Engineer: Which surface of the target does this antibody Fv cover?

Analyst: A patch of loops, helices and strands on bacterial 3-dehydroquinate dehydratase, mixing hydrophobic and polar side chains. Every structure and outcome here is computed, with no experiment to confirm it.

Engineer: The target sequence is: MKLLIMNGPNLNLLGQREKDIYGERSFDSYLQELKGMFPEVELDYFQSNVEGELINRIHEARGVYNGVILNAGGYTHTSVALADAIGGVQELVPVVEVHISCILAREEFRHISLIAPKCKGSVMGFGLDSYRLAILSFL

The starting design, numbered sequentially along each chain, is: VH: EVQLVQSGAEVKKPGSSVKVSCKASGYTSNYYIMHWVRQAPGQGLEWIGEIAPLFDKTKYNQKFKDRATLTVDKSTSTAYMELSSLRSEDTAVYYCARSNILSEDPAFKVWGQGTLVTVSS VL: DIQMTQSPSSVSASVGDRVTITCKASQSIGFMLAWYQQKPGKSPKLLIYKIMGLASGVPSRFSDSGSGTDFTLTISSLQPEDFATYFCQQYYGGTATFGGGTKVEIK

Predicted starting complex, target first:
Amino acid sequence: MKLLIMNGPNLNLLGQREKDIYGERSFDSYLQELKGMFPEVELDYFQSNVEGELINRIHEARGVYNGVILNAGGYTHTSVALADAIGGVQELVPVVEVHISCILAREEFRHISLIAPKCKGSVMGFGLDSYRLAILSFL
Amino acid sequence: EVQLVQSGAEVKKPGSSVKVSCKASGYTSNYYIMHWVRQAPGQGLEWIGEIAPLFDKTKYNQKFKDRATLTVDKSTSTAYMELSSLRSEDTAVYYCARSNILSEDPAFKVWGQGTLVTVSS
Amino acid sequence: DIQMTQSPSSVSASVGDRVTITCKASQSIGFMLAWYQQKPGKSPKLLIYKIMGLASGVPSRFSDSGSGTDFTLTISSLQPEDFATYFCQQYYGGTATFGGGTKVEIK
């Protein structure tokens, strides 16, 4: 099984600011832990702040990946284009959305995910463990 | 880089209103939340409310909901906070501050310089 | 509404001292907390947003710990530029409230 983990805006800073302050882990360190937990799963990683790059990578997942795990950051609530991209590939490449925090405990505008209706499912509020739970959802 | 520049100090009488402006300069977009926070002399910080112009949504601290009005003029990239029925305890420095909609991080990264509003008889 | 109780209200310290400031939330806020520094006559400045770590340009002597209801800001070795007032701020549930502040003064 081959999965792509995709992180959207500002998630490139997760755990990299000033010596791994976030939860005592960097995302790169966490990704290596995930690979160790799931040796039968081929995990690739992509991060971009740019909406169009996330869209293009979703399109490129067709015929390559069995699934995508996506934390779209604020594009979750703002990007119809990203939602359409996910919908366009969902028959071949299911997407599970993730969030580190519970978006229902955030600002009112974050309570609506434009991408969730196109996803296989959503995992939120478990910190970095949200990614592990999303991997399990494909197994 | 975005800088927030606020209007100048004001002296008001009790019962009147004040409207403080906060103009964004540099590269601007609609992907922000503008917050308003006040600080009475020698006191802590008190959140008044926020406006998200992309969604046309406002939210107010319950304490201020009947007196505060937050607006944005998108054409000039200027946010406004109006506070009515002023009392002497409204004497404070009023700040605008921004957070980024695209980030999961809600922190107020950019702050205006503050506007002193003095309410006296 | 979530109330943030910050303590102490002030602390007198010398350069090189370790300073610890606490905030307690009236209900669980998970990790949804930020810390700000304010010098006299200036706007507040973001130090730490817990989910993302230190803000750009903030020295590594600043750290935070805790989750749920109890949070701590630590300055490991106080410097002359660190004499200021510090505020915690919660951002759970779509509202923001601040702690009462802690003034760090020269002993």
């Amino acid at each position: 099984m081959k999965l792509l983990i995709m992180n959207g805006p500002n998630l490139n800073l997760l755990g990299q600011r000033e010596k791994d302050i976030y939860g005592e882990r960097s995302f790169d360190s966490y990704l290596q832990e995930l690979k160790g937990m799931f040796p039968e799963v081929e995990l690739d990683y992509f991060q971009s702040n740019v909406e169009g790059e996330l869209i293009n990578r979703i399109h490129e997942a067709r015929g390559v990946y069995n699934g995508v795990i996506l934390n779209a950051g604020g594009y979750t609530h703002t990007s119809v284009a990203l939602a359409d991209a996910i919908g366009g590939v969902q028959e071949l490449v299911p997407v599970v959305e993730v969030h580190i925090s519970c978006i229902l405990a955030r600002e009112e505008f974050r309570h609506i995910s434009l991408i969730a209706p196109k996803c296989k499912g959503s995992v939120m509020g478990f910190g970095l463990d949200s990614y592990r739970l999303a991997i399990l959802s494909f197994l | 880089e975005v800088q927030l520049v606020q209007s100048g100090a004001e002296v008001k009488k009790p019962g009147s209103s004040v409207k403080v402006s906060c103009k964004a300069s540099g590269y601007t977009s609609n992907y922000y939340i503008m917050h308003w926070v006040r600080q009475a002399p020698g006191q802590g910080l008190e959140w008044i409310g926020e406006i998200a112009p992309l969604f046309d949504k406002t939210k107010y601290n319950q304490k201020f909901k009947d007196r505060a009005t937050l607006t944005v003029d998108k054409s000039t990239s200027t946010a406004y906070m109006e506070l009515s029925s002023l009392r002497s305890e409204d004497t404070a420095v009023y700040y605008c501050a921004r957070s980024n909609i695209l980030s999961e991080d809600p922190a107020f990264k950019v702050w205006g310089q503050g506007t002193l509003v003095t309410v006296s008889s | 509404d979530i109330q943030m109780t910050q303590s102490p209200s002030s602390v007198s310290a010398s350069v090189g001292d370790r300073v610890t400031i606490t905030c307690k939330a009236s209900q669980s806020i998970g990790f949804m907390l930020a810390w700000y520094q304010q010098k006299p006559g200036k706007s507040p400045k973001l130090l730490i947003y817990k989910i993302m770590g230190l803000a750009s340009g903030v020295p590594s002597r600043f750290s935070d710990s805790g989750s749920g209801t109890d949070f701590t800001l630590t300055i490991s070795s106080l410097q002359p530029e660190d004499f200021a007032t510090y505020f915690c701020q919660q951002y759970y549930g779509g509202t923001a409230t601040f702690g009462g502040g802690t003034k760090v003064e020269i002993k």

What happens with light G53→W in CDR-L2 and light G93→E in CDR-L3?

Analyst: Predicted binding is reduced. Light G53 has no stable contact, while light G93 shares a backbone hydrogen bond with target A105. The variant cannot be placed reliably, so its contacts offer no explanation.

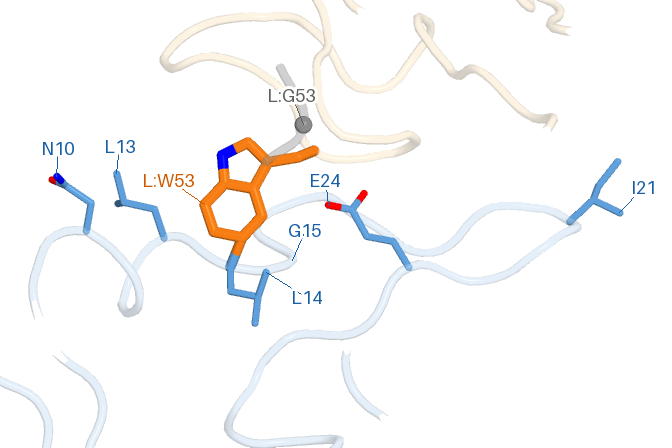
Light G53→W with target L14, G15 and E24, showing the old residue in gray, the new in orange and the target in blue. Here and below, any dashes link polar atoms that lie close in one sampled model; the description keeps to bonds found in a majority of the models.

Engineer: What about light I51→V in CDR-L2 with light Y91→H in CDR-L3?

Analyst: Predicted binding is greatly improved, and this becomes the working design. Light 51 still rests against target I100, and light 91 still grazes target A105. Elsewhere, light F31 gains packing against target I100 and heavy E104 against target L11, although heavy S103 loses a hydrogen bond and heavy E50 approaches the similarly charged target E107. The smaller side chains may let neighbouring loops settle, but neither mutation is tested alone.

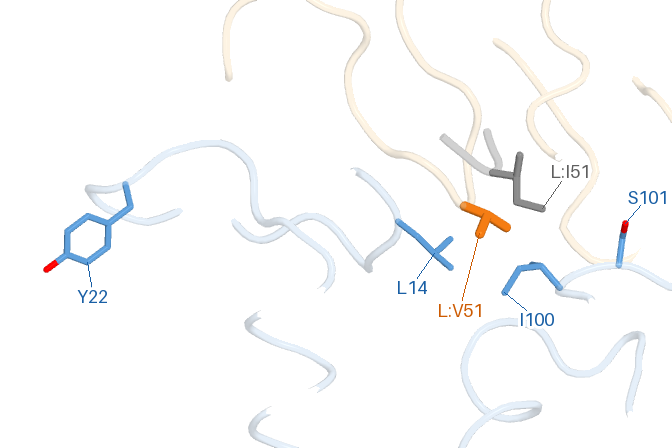
Light I51→V with target L14, Y22, I100 and S101.

Engineer: And heavy I33→M in CDR-H1 with heavy E104→R in CDR-H3?

Analyst: This step sharply reduces predicted binding and leaves no dependable pose. Heavy I33 normally meets target E107 and F109, while heavy E104 hydrogen-bonds to target N71 and the I100 backbone. Arginine probably cannot replace glutamate as an acceptor there.

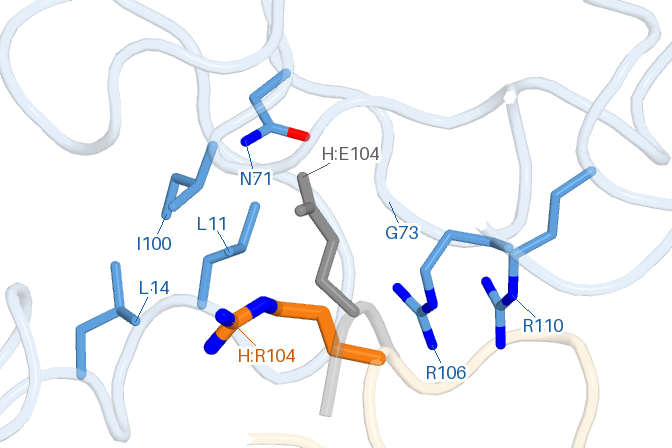
Heavy E104→R with target L11, N71, I100 and R106.

Engineer: How do light F31→Y in CDR-L1 and light G93→K fare?

Analyst: They reduce predicted binding. Light F31 lies against target I100, S101 and G127, whereas tyrosine finds no lasting contact. Light K93 keeps the backbone bond to target A105 and adds packing, so the cost may come from tyrosine's extra hydroxyl.

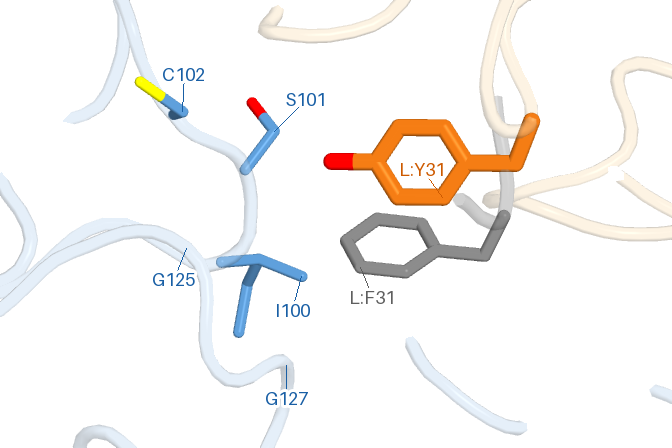
Light F31→Y with target I100, S101 and G127.

Engineer: What follows from heavy I101→E and L102→D, both in CDR-H3?

Analyst: Predicted binding is reduced. Heavy 101 gives up packing against target F109 and its backbone bond to R110. Heavy 102 leaves target P9, G74 and Y75 for N10. Carboxylates seem poorly suited to these largely nonpolar contacts, and new hydrogen bonds from heavy Y31 and S103 apparently do not compensate.

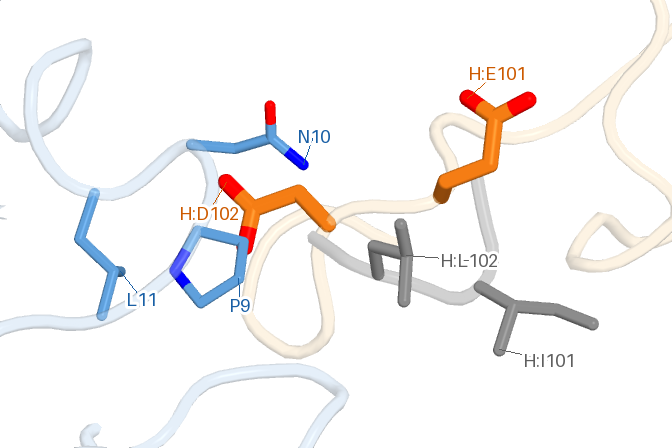
Heavy I101→E and L102→D with target P9, N10 and L11, the old binder overlaid on the new pose.

Engineer: Suppose the mutations are light M32→Y in CDR-L1 and L54→W in CDR-L2.

Analyst: Then predicted binding is greatly reduced. In the working design, light M32 lies against target R106 and light L54 against target R17. Bulky rings may not fit there, but the variant's placement is too uncertain to tell.

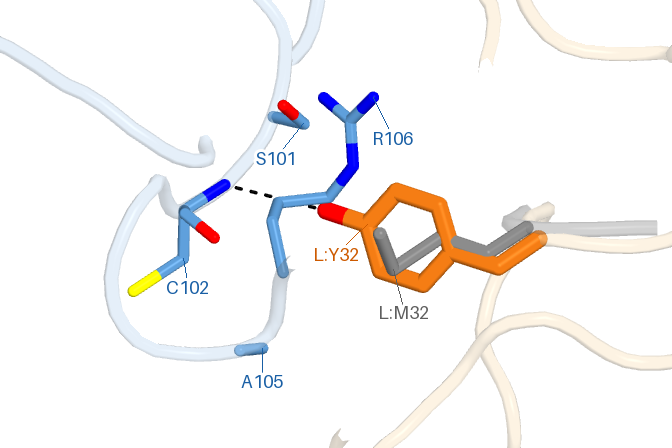
Light M32→Y with target S101, A105 and R106.

Engineer: What about light F31→M with light G53→S?

Analyst: The pair strongly reduces predicted binding. Methionine loses the ring's contacts with target I100, S101 and G127. Light 53 goes from brushing target R17 to brushing G15, Q16 and R17. As with tyrosine, the loss suggests that this patch suits a plain phenyl ring.

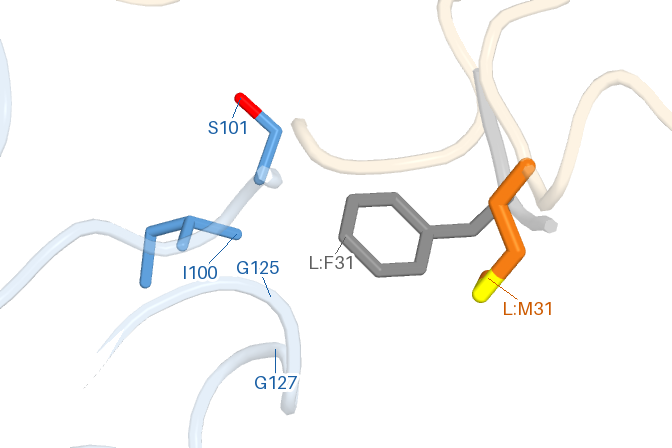
Light F31→M with target I100, S101, G125 and G127.

Engineer: And heavy N100→D with heavy I101→L, in CDR-H3?

Analyst: Predicted binding is improved, and both mutations join the working design. Heavy N100 only skims target N10 and R110, whereas aspartate hydrogen-bonds to N10. Heavy L101 retains the packing against target F109 and the backbone bond to R110. The new bond plausibly explains the gain, though leucine's shape could contribute.

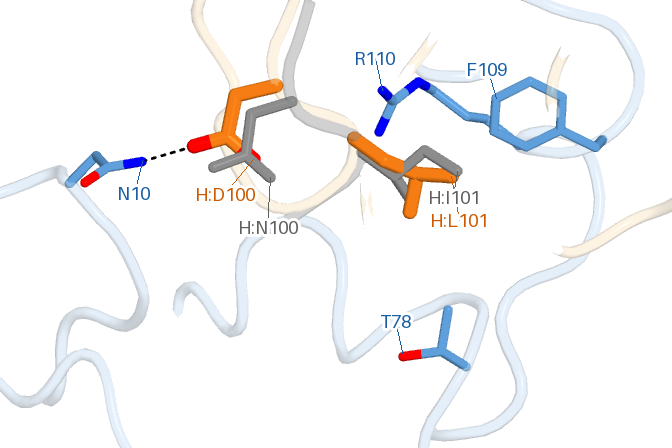
Heavy N100→D and I101→L with target N10, F109 and R110.

Engineer: How does heavy D100→G do alongside light Y92→H in CDR-L3?

Analyst: Predicted binding is sharply reduced, and no reliable pose emerges. Glycine has no side chain to bond with target N10 and may loosen the loop. Histidine also replaces a tyrosine that rests on target A105, so either could matter.

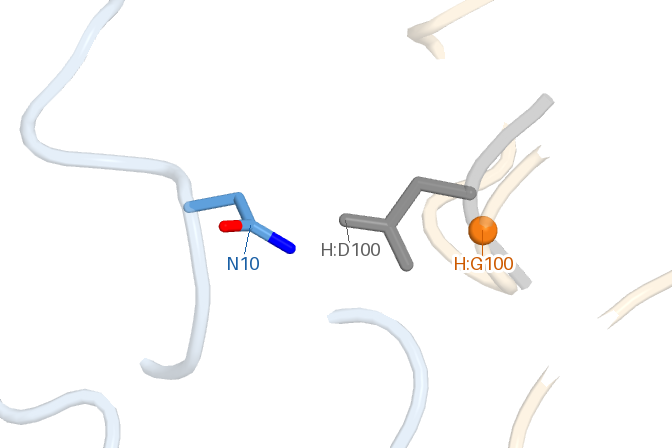
Heavy D100→G with target N10.

Engineer: What if light Y92→H comes with light G93→K instead?

Analyst: That reduces predicted binding. Light K93 preserves the backbone bond to target A105, but light H92 hardly reaches that alanine. The smaller, more polar ring probably covers its methyl group less well than tyrosine does.

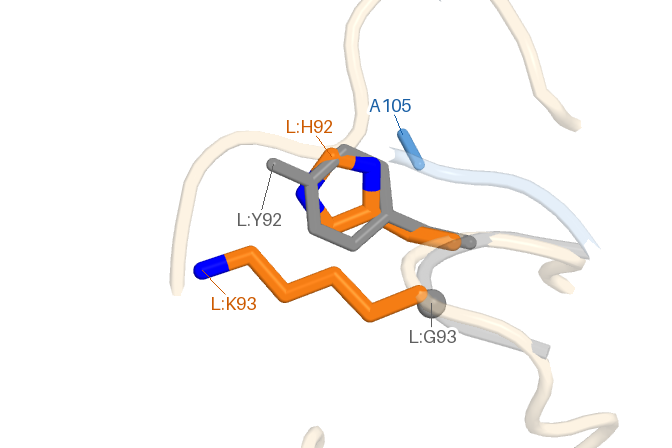
Light Y92→H and G93→K with target A105.

Engineer: What comes of heavy I33→Y with light F31→V?

Analyst: Greatly reduced predicted binding. Tyrosine may crowd the place isoleucine fills beside target E107 and F109, and valine may be too short to span target I100, S101 and G127. Without a trustworthy pose, both remain conjecture.

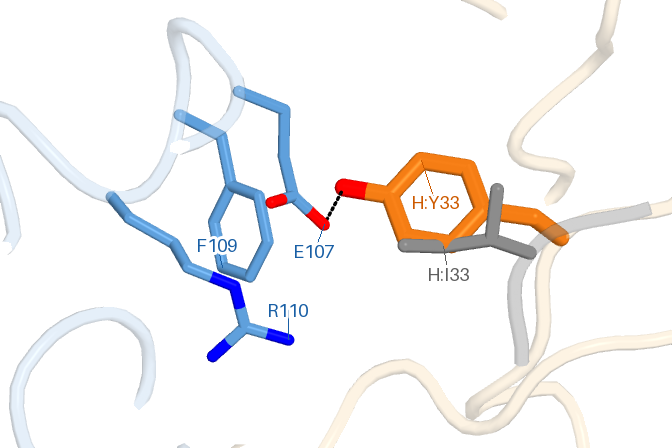
Heavy I33→Y with target E107, F109 and R110.

Engineer: And heavy Y31→M in CDR-H1 with light Y92→R?

Analyst: Here predicted binding is reduced. Light R92 still lies against target A105, but heavy 31 loses its hold on target T78, and the bond from heavy D100 to target N10 disappears. Those heavy-chain losses may account for the drop.

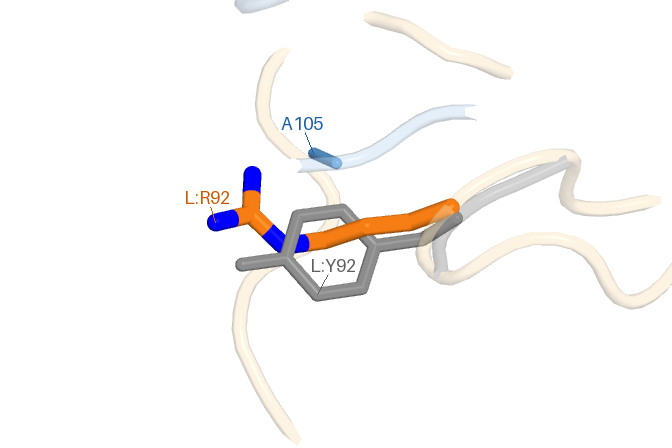
Light Y92→R with target A105.

Engineer: How about light H91→W and G94→D, both in CDR-L3?

Analyst: Predicted binding is strongly reduced, with no clear placement on the target. Beforehand, both residues graze target A105, and light G94 also skims target R106 and E107. There may be little spare room, and aspartate could repel target E107.

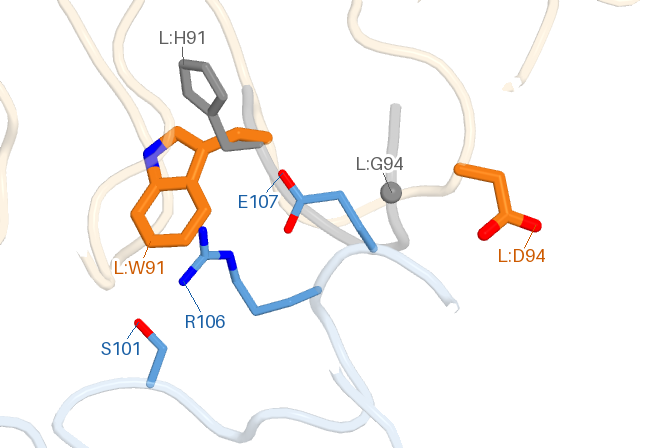
Light H91→W and G94→D with target S101, R106 and E107, the variant overlaid on the earlier pose.

Engineer: What do heavy P106→D in CDR-H3 and light G94→S do?

Analyst: They greatly reduce predicted binding. Aspartate forms a salt bridge with target R106, which proline only brushes, but also sits near the negative target E107. Light 94 loses its faint contacts, light F31 leaves target I100 and S101, and heavy E104 loses its bond to the target S101 backbone. Repulsion or altered loop shape may outweigh the salt bridge.

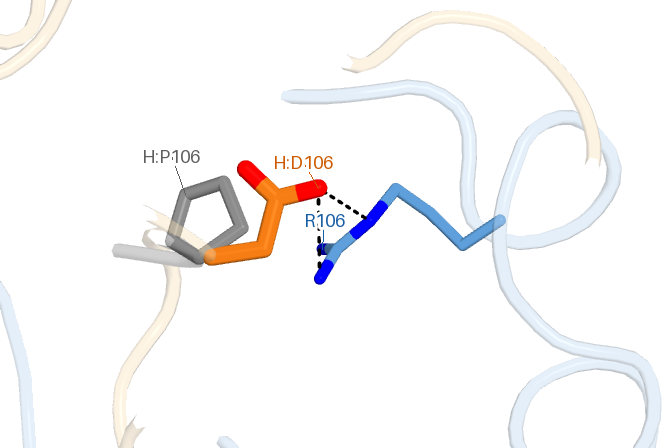
Heavy P106→D with target R106.

Engineer: And heavy E104→S with light G93→R?

Analyst: Predicted binding is sharply reduced, and the pose is unresolved. Serine is probably too short to reproduce glutamate's bonds to target N71 and the backbone of I100 and S101. Arginine might also disturb the light 93 bond to target A105, although lysine preserves it.

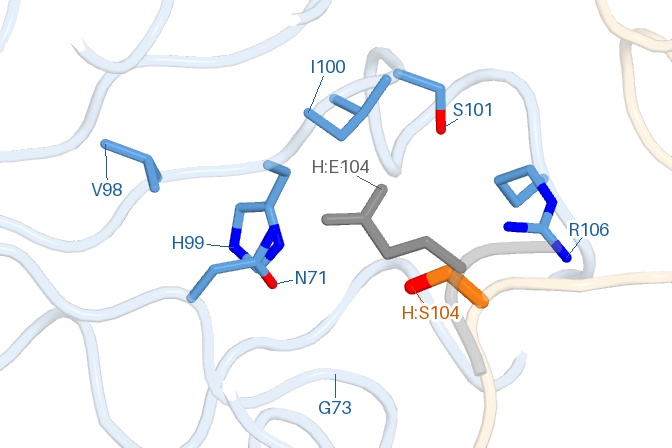
Heavy E104→S with target N71, H99, I100 and S101.

Engineer: What about heavy L102→T with light G94→W?

Analyst: This step greatly reduces predicted binding. Heavy 102 trades target P9, G74 and Y75 for G73 and a backbone bond to R110, while light W94 reaches target H111. Other contacts form, but the bonds from heavy D100 to target N10 and light G93 to target A105 break, suggesting a shift into a poorer fit.

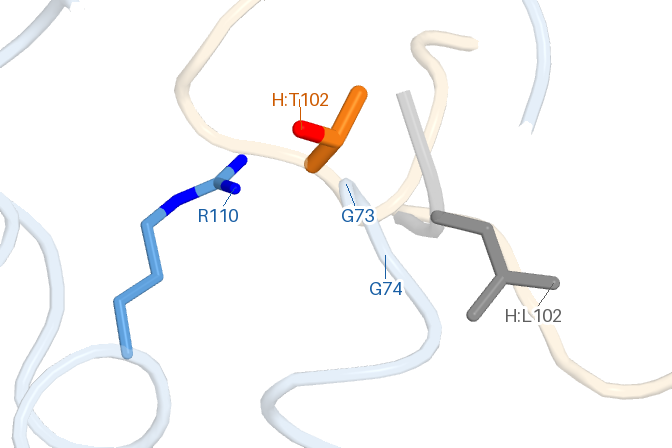
Heavy L102→T with target G73, G74 and R110, the old binder overlaid on the new pose.

Engineer: Which design comes out best overall?

Analyst: The one carrying light I51→V and Y91→H with heavy N100→D and I101→L. Its predicted binding is greatly improved over the start, and its interface is modelled with moderate confidence.

Its sequence is: VH: EVQLVQSGAEVKKPGSSVKVSCKASGYTSNYYIMHWVRQAPGQGLEWIGEIAPLFDKTKYNQKFKDRATLTVDKSTSTAYMELSSLRSEDTAVYYCARSDLLSEDPAFKVWGQGTLVTVSS VL: DIQMTQSPSSVSASVGDRVTITCKASQSIGFMLAWYQQKPGKSPKLLIYKVMGLASGVPSRFSDSGSGTDFTLTISSLQPEDFATYFCQQHYGGTATFGGGTKVEIK

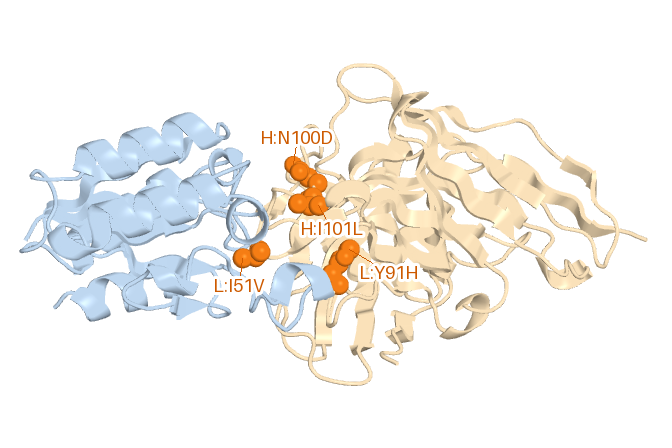
The whole final complex, with the target pale blue, the binder pale orange and side chains that differ from the start as orange spheres.

Engineer: So what does this target want from a binder?

Analyst: The predictions favor a CDR-H3 with hydrophobic residues between hydrogen-bond acceptors. Heavy L101 covers target F109 and heavy L102 covers target P9, G74 and Y75, while heavy D100 bonds to target N10 and heavy E104 to target N71 and nearby backbone.

Around that core, they favor light F31 and V51 against target I100, light H91, Y92 and G93 by target A105, heavy Y31 on target T78 and heavy I33 on target F109.

They disfavor acids at heavy 101, 102 and 106, replacing heavy E104 or light F31, and added bulk at light 32, 53, 54, 93 and 94. Because every step pairs mutations, each single-position preference remains an inference.